# Antibody side chains at the surface of an M15 family metallopeptidase

This site on an M15 family metallopeptidase from an Armatimonadota bacterium poses a mixed chemical problem. Built largely from loops, it presents basic side chains, aromatic rings and exposed backbone close together. A binder must cover the nonpolar patches while replacing the hydrogen bonds that polar groups make with water.

Target sequence: MSASKAGLDPEFVKKLNRFEEALAKQDIKVVMTCGYRSLEEQNKLYAKGRTAPGSIVTNARGGYSWHNWGLAADYAFIINGKVTWNGPWDIFGKVAASCGLEWGGGWKKFKDRPHVQWTKGQTLAQMRAAKRARQ

Starting antibody Fv: VH: QVQLVQSGAEVKKPGSSVKVSCKASGYTFTDYDIHWVRQAPGQGLEWMGIITLDYSNTYYNQRFKGRVTITADESTSTAYMELSSLRSEDTAVYYCARTGPFHPVIAYWGQGTLVTVSS VL: DIVMTQTPLSLSVTPGQPASISCRSSQSLLDFDFGDSLHWYLQKPGQSPQLLIYKVLQQGSGVPDRFSGSGSGTDFTLKISRVEAEDVGVYYCMQSFSRLPTFGQGTKLEIK

The predicted pose of the binder on its target:
């Protein structure tokens, strides 16, 4: 079941729709596994394995993930009717770049192949500062 | 540059305690958790425990039955692991380690501290 | 505890030949939101472990493309497409799916 695009930046959604369509033209089927995640949801994930039960799943507090600003999405492939992370990531990344998306699989240090984002040249610190100023 | 620098090798008698230090640099110390992992000579890796530096919470591998205490000092950016009631099978190299930036995967390791327990 | 079982425990390889190391977990590591929490480390002689592959597929910093990972659920594989002399050491898989991380017993890779 694909994650909802609700909460994502409208221009980012247009880029994601072009991206998914371009992949489909190459017979590459994907499903969005994560889109928008609120600050509250992010803080709940951060608490796992720290103050709440379970394993540690993230190092990002609320506001420290591009998902919190509606500017990131994660994907998996659908191959033979099954969701899988083992698939054509090089093509995924090239198509993402052609749609104006930053691909996490191209990062030099800690890669994140499922991840695409659109930061608009800003930093997460700038996003947090702008939110504080509006409040 | 992330660095974890550990204290020097130690020789201990059975029944005593050892406290290994791990000084962190190159990042904001309280932003990342510190893990401790040990390796007996010629053996594999064994996870010992974690301190969460944001919350100062600890969680330990129950195989150590309360013999492990992990602490941290924010003012010196240093984590500590203390192992009490030492036995000869506690002879090992002890590592501190930090995770990567977003995904909590252990990625940065100290140089290791050899602790030899002998009579 | 999640038990991680590696095969083979020892591997002797002619330079330039491929190598493959298997890791099996006693329970599924699948997480739909975050992927499988299975990682690979290399410990070269006399060194600390170094992150090689994380989250099944992702090369760590500075890790050559000849190292690749695959698998899901309970069965995972590390492949080296062409073994080089610098690849000598002990390879460990590790799961971080549960609150208690556990390592496989290690696979020693040697050059013939």
């Amino acid at each position: 079941m694909s994650a909802s695009k609700a909460g994502l930046d409208p221009e980012f959604v247009k880029k994601l729709n072009r991206f998914e369509e371009a992949l489909a033209k190459q017979d590459i089927k994907v499903v969005m596994t994560c889109g928008y995640r609120s600050l509250e949801e992010q803080n709940k994930l951060y608490a796992k394995g720290r103050t709440a039960p379970g394993s540690i799943v993230t190092n990002a507090r609320g506001g420290y993930s591009w998902h919190n600003w509606g500017l990131a999405a994660d994907y998996a492939f659908i191959i033979n009717g099954k969701v899988t992370w083992n698939g054509p990531w090089d093509i995924f990344g090239k198509v993402a770049a052609s749609c104006g998306l930053e691909w996490g699989g191209g990062w030099k240090k800690f890669k994140d192949r499922p991840h695409v984002q659109w930061t608009k040249g800003q930093t997460l610190a700038q996003m947090r500062a702008a939110k504080r100023a509006r409040q | 540059q992330v660095q974890l620098v550990q204290s020097g090798a130690e020789v201990k008698k059975p029944g005593s305690s050892v406290k290994v230090s791990c000084k962190a640099s190159g990042y904001t110390f309280t932003d990342y958790d510190i893990h401790w992992v040990r390796q007996a000579p010629g053996q594999g890796l064994e996870w010992m425990g974690i301190i969460t530096l944001d919350y100062s919470n600890t969680y330990y591998n129950q195989r150590f039955k309360g013999r492990v205490t992990i602490t941290a000092d924010e003012s010196t950016s240093t984590a500590y692991m203390e192992l009490s009631s030492l036995r000869s099978e506690d002879t090992a190299v002890y590592y501190c380690a930090r995770t990567g930036p977003f995904h909590p995967v252990i990625a940065y390791w100290g140089q290791g501290t050899l602790v030899t327990v002998s009579s | 505890d999640i038990v991680m079982t590696q095969t083979p425990l020892s591997l002797s390889v002619t330079p330039g030949q491929p190598a493959s190391i298997s890791c099996r977990s006693s329970q599924s590591l699948l997480d739909f939101d975050f992927g499988d929490s299975l990682h690979w480390y290399l410990q070269k002689p006399g060194q600390s472990p170094q992150l090689l592959i994380y989250k099944v597929l992702q090369q760590g910093s500075g890790v050559p493309d000849r190292f690749s990972g695959s698998g899901s659920g309970t069965d995972f594989t590390l492949k080296i497409s062409r073994v080089e002399a610098e690849d000598v050491g002990v390879y460990y898989c590790m799961q971080s799916f549960s609150r208690l991380p556990t390592f496989g017993q290690g696979t020693k890779l040697e050059i013939k």

All structures and binding effects here are predicted by computation, and none is measured in a laboratory. Numbering is sequential along each chain, without an antibody numbering scheme. Binder residues carry HC (heavy chain) or LC (light chain), and unlabelled residues belong to the target. Each step modifies the template, the best design so far, and its changes carry forward only if the modelled interface improves.

## Step 1: HC D to V at position 54, Y to Q at 55, Y to I at 108

In CDR-H2, HC D54 hydrogen-bonds to Y46 and forms a salt bridge with R61, while HC Y55 lies against Y46, R50 and T51. In CDR-H3, HC Y108 touches F110.

The modelled interface deteriorates. HC V54 only grazes Y46, HC Q55 keeps just R50 and T51, and HC I108 has no steady partner. Losing a charge and two rings probably costs both attraction and packing.

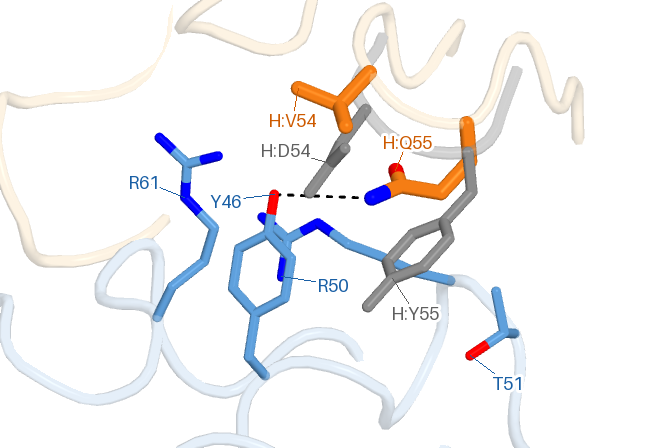
HC Y to Q at position 55 and D to V at 54 near Y46, R50, T51 and R61, with old side chains gray, new ones orange and target residues blue. Dashes in these pictures mark polar contacts in a single prediction; the text follows the consensus of the predictions, so the two can differ.

## Step 2: HC T to Q at position 30; LC R to L at 99

HC T30 in CDR-H1 brushes R61, and LC R99 in CDR-L3 rests against G54.

Here the modelled interface deteriorates sharply, and the binder cannot be placed reliably. Leucine may suit this exposed loop less well than polar arginine, but either change could be responsible.

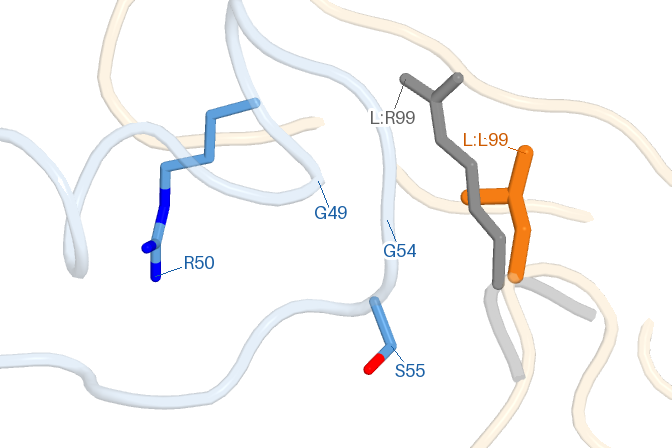
LC R to L at position 99, overlaid on the template's pose near G49, R50, G54 and S55.

## Step 3: HC F to Y at position 102; LC Q to E at 58

HC F102 in CDR-H3 shares a backbone hydrogen bond with N59. LC Q58 in CDR-L2 hydrogen-bonds to both the backbone and side chain of R113.

The modelled interface is essentially unchanged. LC E58 gains a salt bridge with R113 but sits near the like charge of D112, and HC Y102 loses the backbone bond. Gains and losses plausibly cancel.

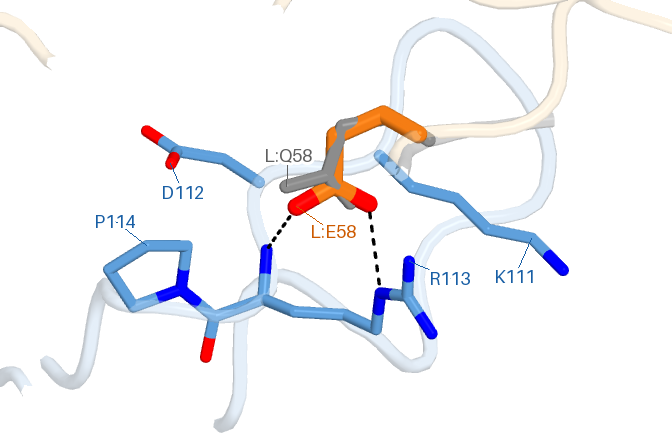
LC Q to E at position 58 beside K111, D112, R113 and P114.

## Step 4: HC D to G at position 54; LC L to I at 57, Q to N at 58

HC D54 engages Y46 and R61. In CDR-L2, LC L57 touches W85, and both it and LC Q58 hydrogen-bond to R113.

The modelled interface improves, and all three changes enter the template. LC I57 lies against W89, R113 and P114, while LC N58 touches K111 and keeps the bond to the R113 backbone. Elsewhere, LC L30 reaches W85 and LC G71 bonds to N86. The new light-chain fit probably outweighs the contacts lost by HC G54.

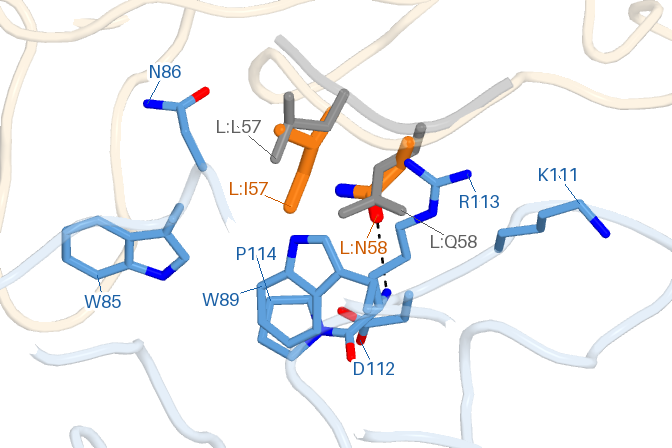
LC L to I at position 57 and Q to N at 58 among W85, W89, K111, R113 and P114.

## Step 5: HC D to W at position 33, T to W at 52; LC I to Y at 57

HC D33 in CDR-H1 forms a salt bridge with R50, which HC T52 in CDR-H2 also touches. LC I57 meets W89, R113 and P114.

A large deterioration of the modelled interface follows, leaving no trustworthy binding geometry. Three bulky rings may crowd the site, and tryptophan cannot replace the acid's charge.

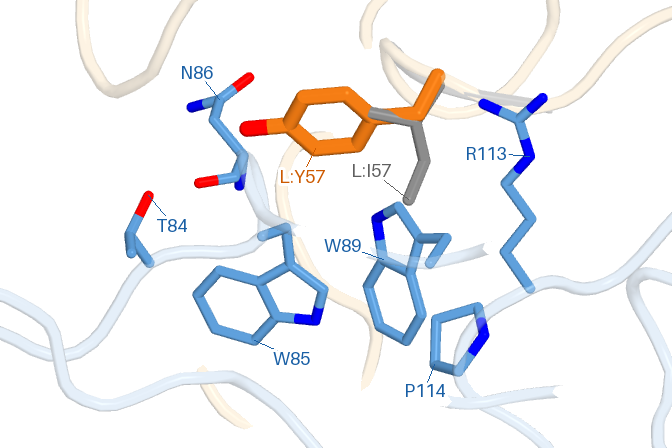
LC I to Y at position 57, overlaid on the template's pose near W85, W89, R113 and P114.

## Step 6: HC T to G at position 99; LC L to F at 30

HC T99 in CDR-H3 hydrogen-bonds to N59, and LC L30 in CDR-L1 leans on W85.

The modelled interface deteriorates severely, and the new contacts are too uncertain to read. Glycine removes a hydroxyl and may loosen CDR-H3, although this pair does not isolate a cause.

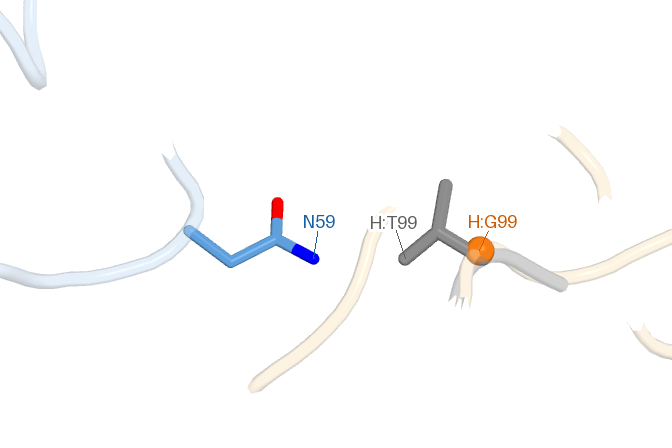
HC T to G at position 99, overlaid on the template's pose beside N59.

## Step 7: HC F to L at position 102; LC G to A at 35, S to D at 96

HC F102 bonds to the N59 backbone. LC G35 in CDR-L1 grazes W85, and LC S96 in CDR-L3 grazes S55.

With these changes the modelled interface deteriorates greatly, and no dependable placement emerges. The old contacts do not explain so large a loss, though altered loop shapes might.

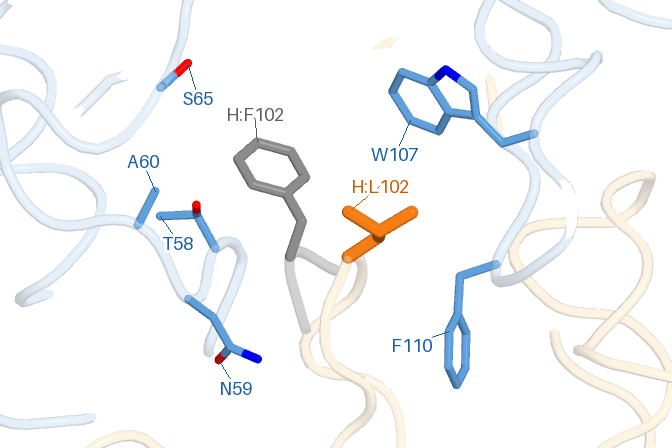
HC F to L at position 102, overlaid on the template's pose near T58, N59, W107 and F110.

## Step 8: LC F to S at position 32, R to W at 99

LC F32 in CDR-L1 covers M1 and V83, while LC R99 lies along G49 and G54.

The modelled interface deteriorates steeply, leaving the binder's orientation unresolved. Serine probably gives up nonpolar packing, and rigid tryptophan may follow the target loop poorly.

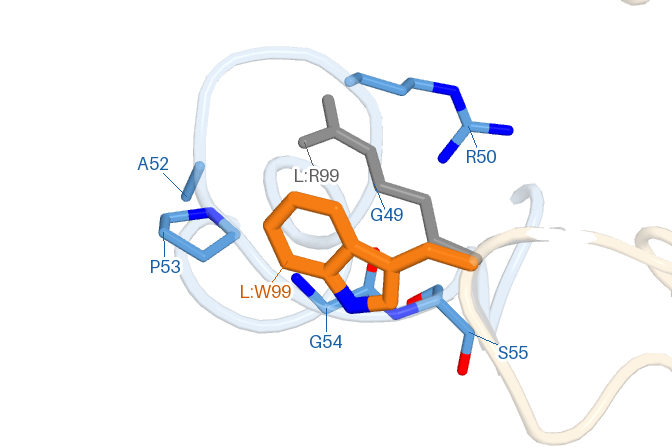
LC R to W at position 99, overlaid on the template's pose near G49, R50 and G54.

## Step 9: HC H to P at position 103; LC F to H at 97

HC H103 in CDR-H3 hydrogen-bonds to D112. LC F97 in CDR-L3 bonds to S55 through its own backbone.

This time the modelled interface deteriorates. LC H97 keeps its bond, but HC P103 loses D112, and neighbouring HC F102 loses its bond to N59. Proline, which donates no hydrogen bond and restricts the backbone, is the likelier cause.

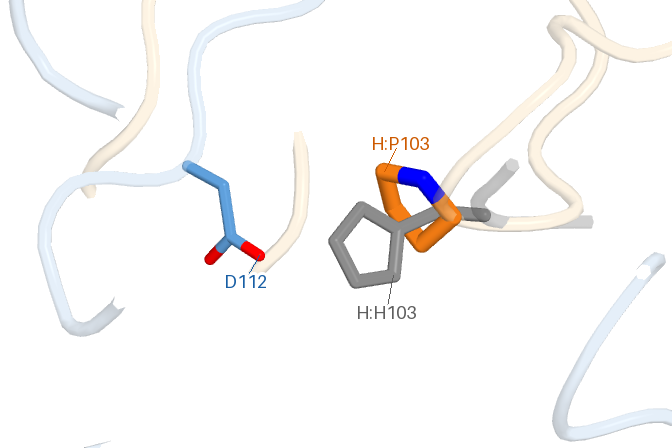
HC H to P at position 103 beside D112.

## Step 10: HC D to L at position 33, I to L at 50

HC D33 pairs with R50, and HC I50 in CDR-H2 lightly touches I56.

The modelled interface deteriorates sharply, with no reliable arrangement of the partners. As in step 5, R50 loses its acidic partner, which suggests that this salt bridge matters, though neither step tests it alone.

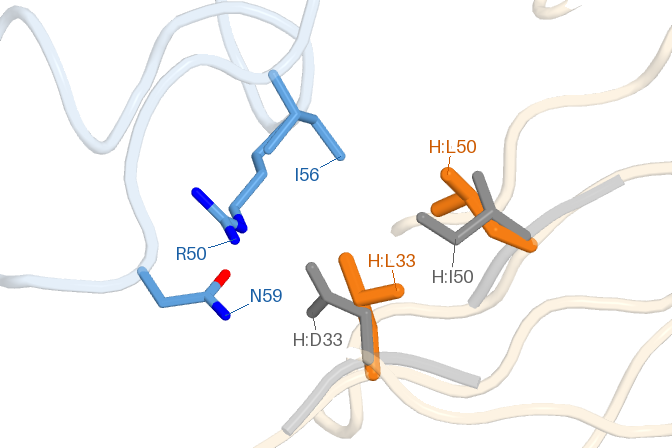
HC D to L at position 33 and I to L at 50, overlaid on the template's pose near R50, I56 and N59.

## Step 11: HC G to D at position 54; LC D to P at 36

HC G54 scarcely reaches R61, and LC D36 in CDR-L1 has no steady target contact.

Together the changes improve the modelled interface, and both join the template. HC D54 recovers its hydrogen bond to Y46 and salt bridge with R61. LC P36 settles against W85, which LC I57 now touches too. Restored charge pairing and a nonpolar ring beside tryptophan may both contribute.

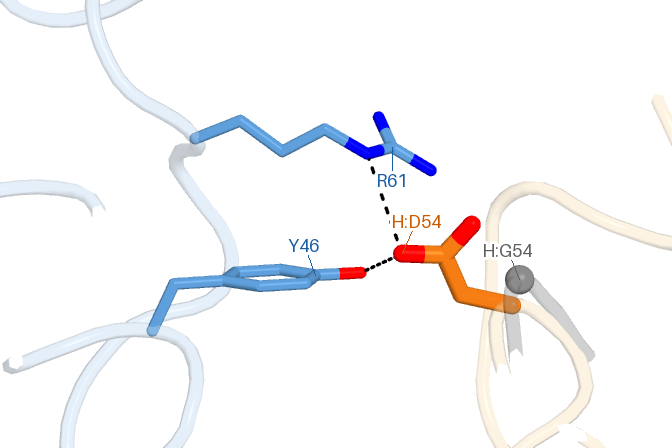
HC G to D at position 54 beside Y46 and R61.

## Step 12: HC Y to R at position 32; LC N to F at 58

HC Y32 in CDR-H1 brushes N59. LC N58 touches K111 and hydrogen-bonds to the R113 backbone.

The modelled interface deteriorates greatly. LC F58 contacts D112, R113 and P114 but loses the hydrogen bond, while HC R32 still only brushes N59. Covering polar groups without bonding to them may be costly, as may adding positive charge near a basic surface.

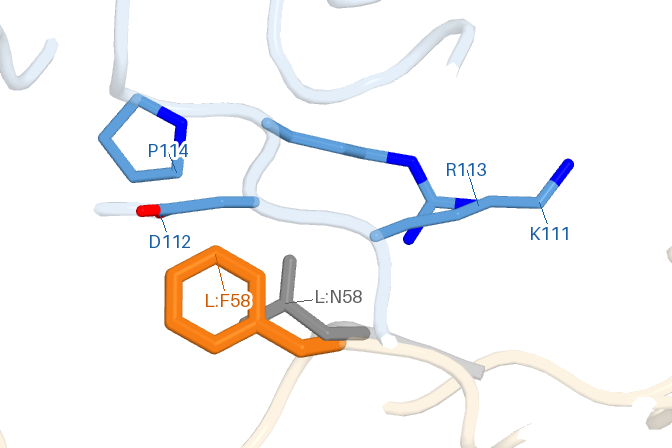
LC N to F at position 58 beside K111, D112, R113 and P114.

## Step 13: HC F to V at position 102, I to P at 106; LC R to L at 99

In CDR-H3, HC F102 bonds to N59, while HC I106 has no steady target partner. LC R99 hydrogen-bonds to the G54 backbone.

The result is a severe deterioration of the modelled interface. HC V102 keeps its backbone bond, and LC L99 touches G54 without bonding. That loss fits steps 2 and 8, but HC V102 and HC P106 may also disturb CDR-H3 internally.

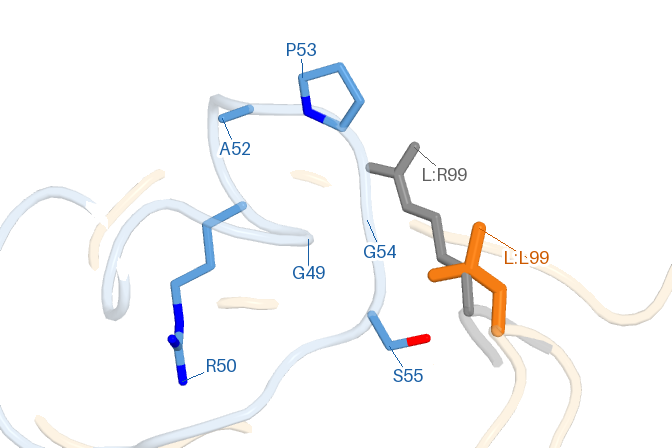
LC R to L at position 99 near G49, R50, G54 and S55.

## Step 14: HC N to V at position 57; LC F to K at 97

HC N57 in CDR-H2 skims R50 and T51 in this template, and LC F97 bonds to S55.

The modelled interface holds about level, so the template stays. HC V57 rests on R50, and LC K97 retains the bond to S55. That bond uses the binder's backbone, which probably explains the tolerance for such a different side chain.

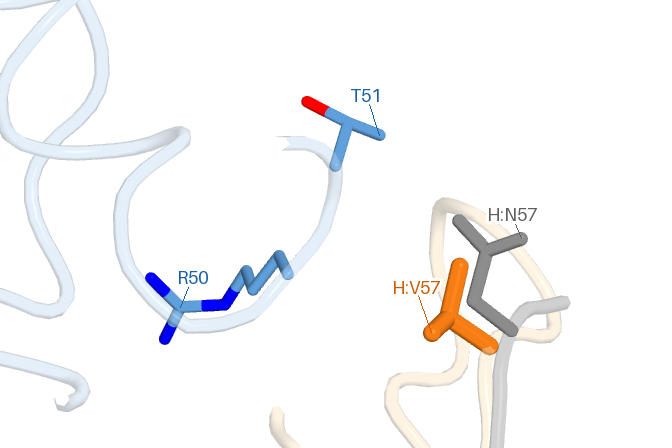
HC N to V at position 57 beside R50 and T51.

## Step 15: LC L to F at position 30, D to E at 33

Both positions lie in CDR-L1, where LC L30 touches W85 and LC D33 just reaches the target's T33.

The modelled interface improves, and the template takes both changes. LC F30 spans V83 and W85, and LC E33 forms a salt bridge with R37. The broader ring and longer acid probably supply extra reach. Since LC F30 is accommodated here, the loss in step 6 more likely reflects HC G99, although the templates differ.

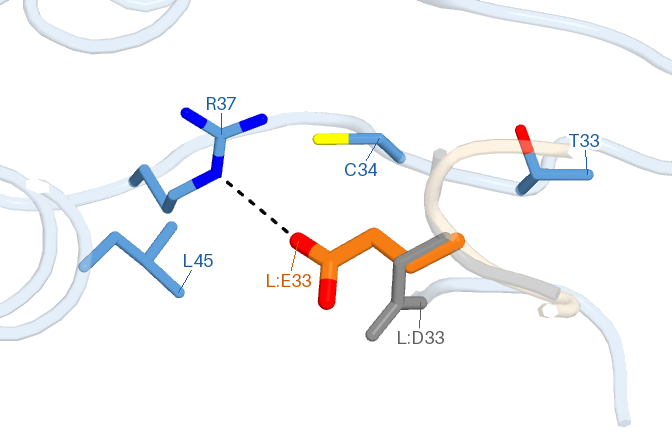
LC D to E at position 33 near the target's T33, C34, R37 and L45.

## Step 16: HC T to H at position 99; LC Q to D at 59

HC T99 hydrogen-bonds to N59, and LC Q59 in CDR-L2 rests against K111.

There is no appreciable change in the modelled interface, and the template stands. HC H99 also bonds to N59, while LC D59 forms salt bridges with K111 and R113. However, LC S61 loses its contacts with K109, which may offset the gain.

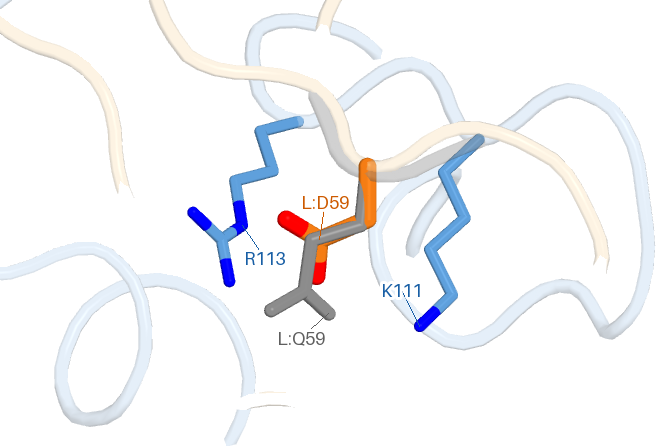
LC Q to D at position 59 beside K111 and R113.

## The resulting design

The best design comes from step 15, and its modelled interface is greatly improved over the start and confidently predicted. It carries LC F30, LC E33, LC P36, LC I57 and LC N58, with the heavy chain back at its starting sequence.

Final sequence: VH: QVQLVQSGAEVKKPGSSVKVSCKASGYTFTDYDIHWVRQAPGQGLEWMGIITLDYSNTYYNQRFKGRVTITADESTSTAYMELSSLRSEDTAVYYCARTGPFHPVIAYWGQGTLVTVSS VL: DIVMTQTPLSLSVTPGQPASISCRSSQSLFDFEFGPSLHWYLQKPGQSPQLLIYKVINQGSGVPDRFSGSGSGTDFTLKISRVEAEDVGVYYCMQSFSRLPTFGQGTKLEIK

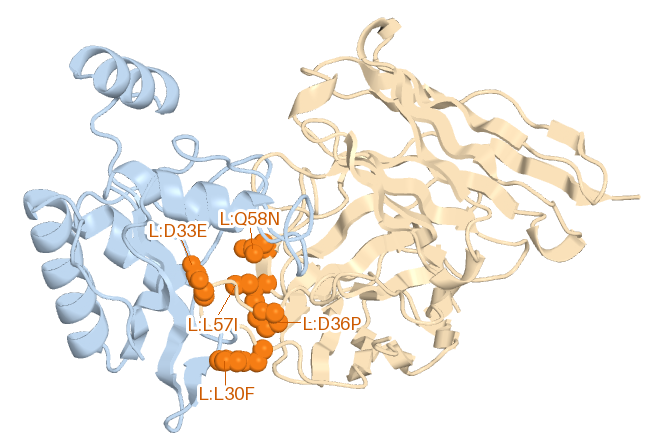
The whole complex, with the target pale blue, the binder pale orange and side chains that differ from the start as orange spheres.

## What this target wants from a binder

Because the changes come in groups, preferences at single positions are inferences. The predictions favor acids that reach target arginines: HC D33 for R50, HC D54 for R61 and LC E33 for R37. They also favor nonpolar side chains at LC positions 30, 32, 36 and 57, covering V83, W85, W89 and P114.

Along the target's loops, they favor hydrogen-bonding side chains: threonine or histidine at HC position 99 for N59, HC H103 for D112, and LC N58 and LC R99 for the backbones of R113 and G54. HC position 57 and LC position 97 appear more permissive.

The predictions argue against replacing those polar partners with hydrophobic residues, adding several bulky rings at once, or introducing glycine or proline at the CDR-H3 positions tried. An extra salt bridge brings little predicted benefit when other contacts are lost along with it.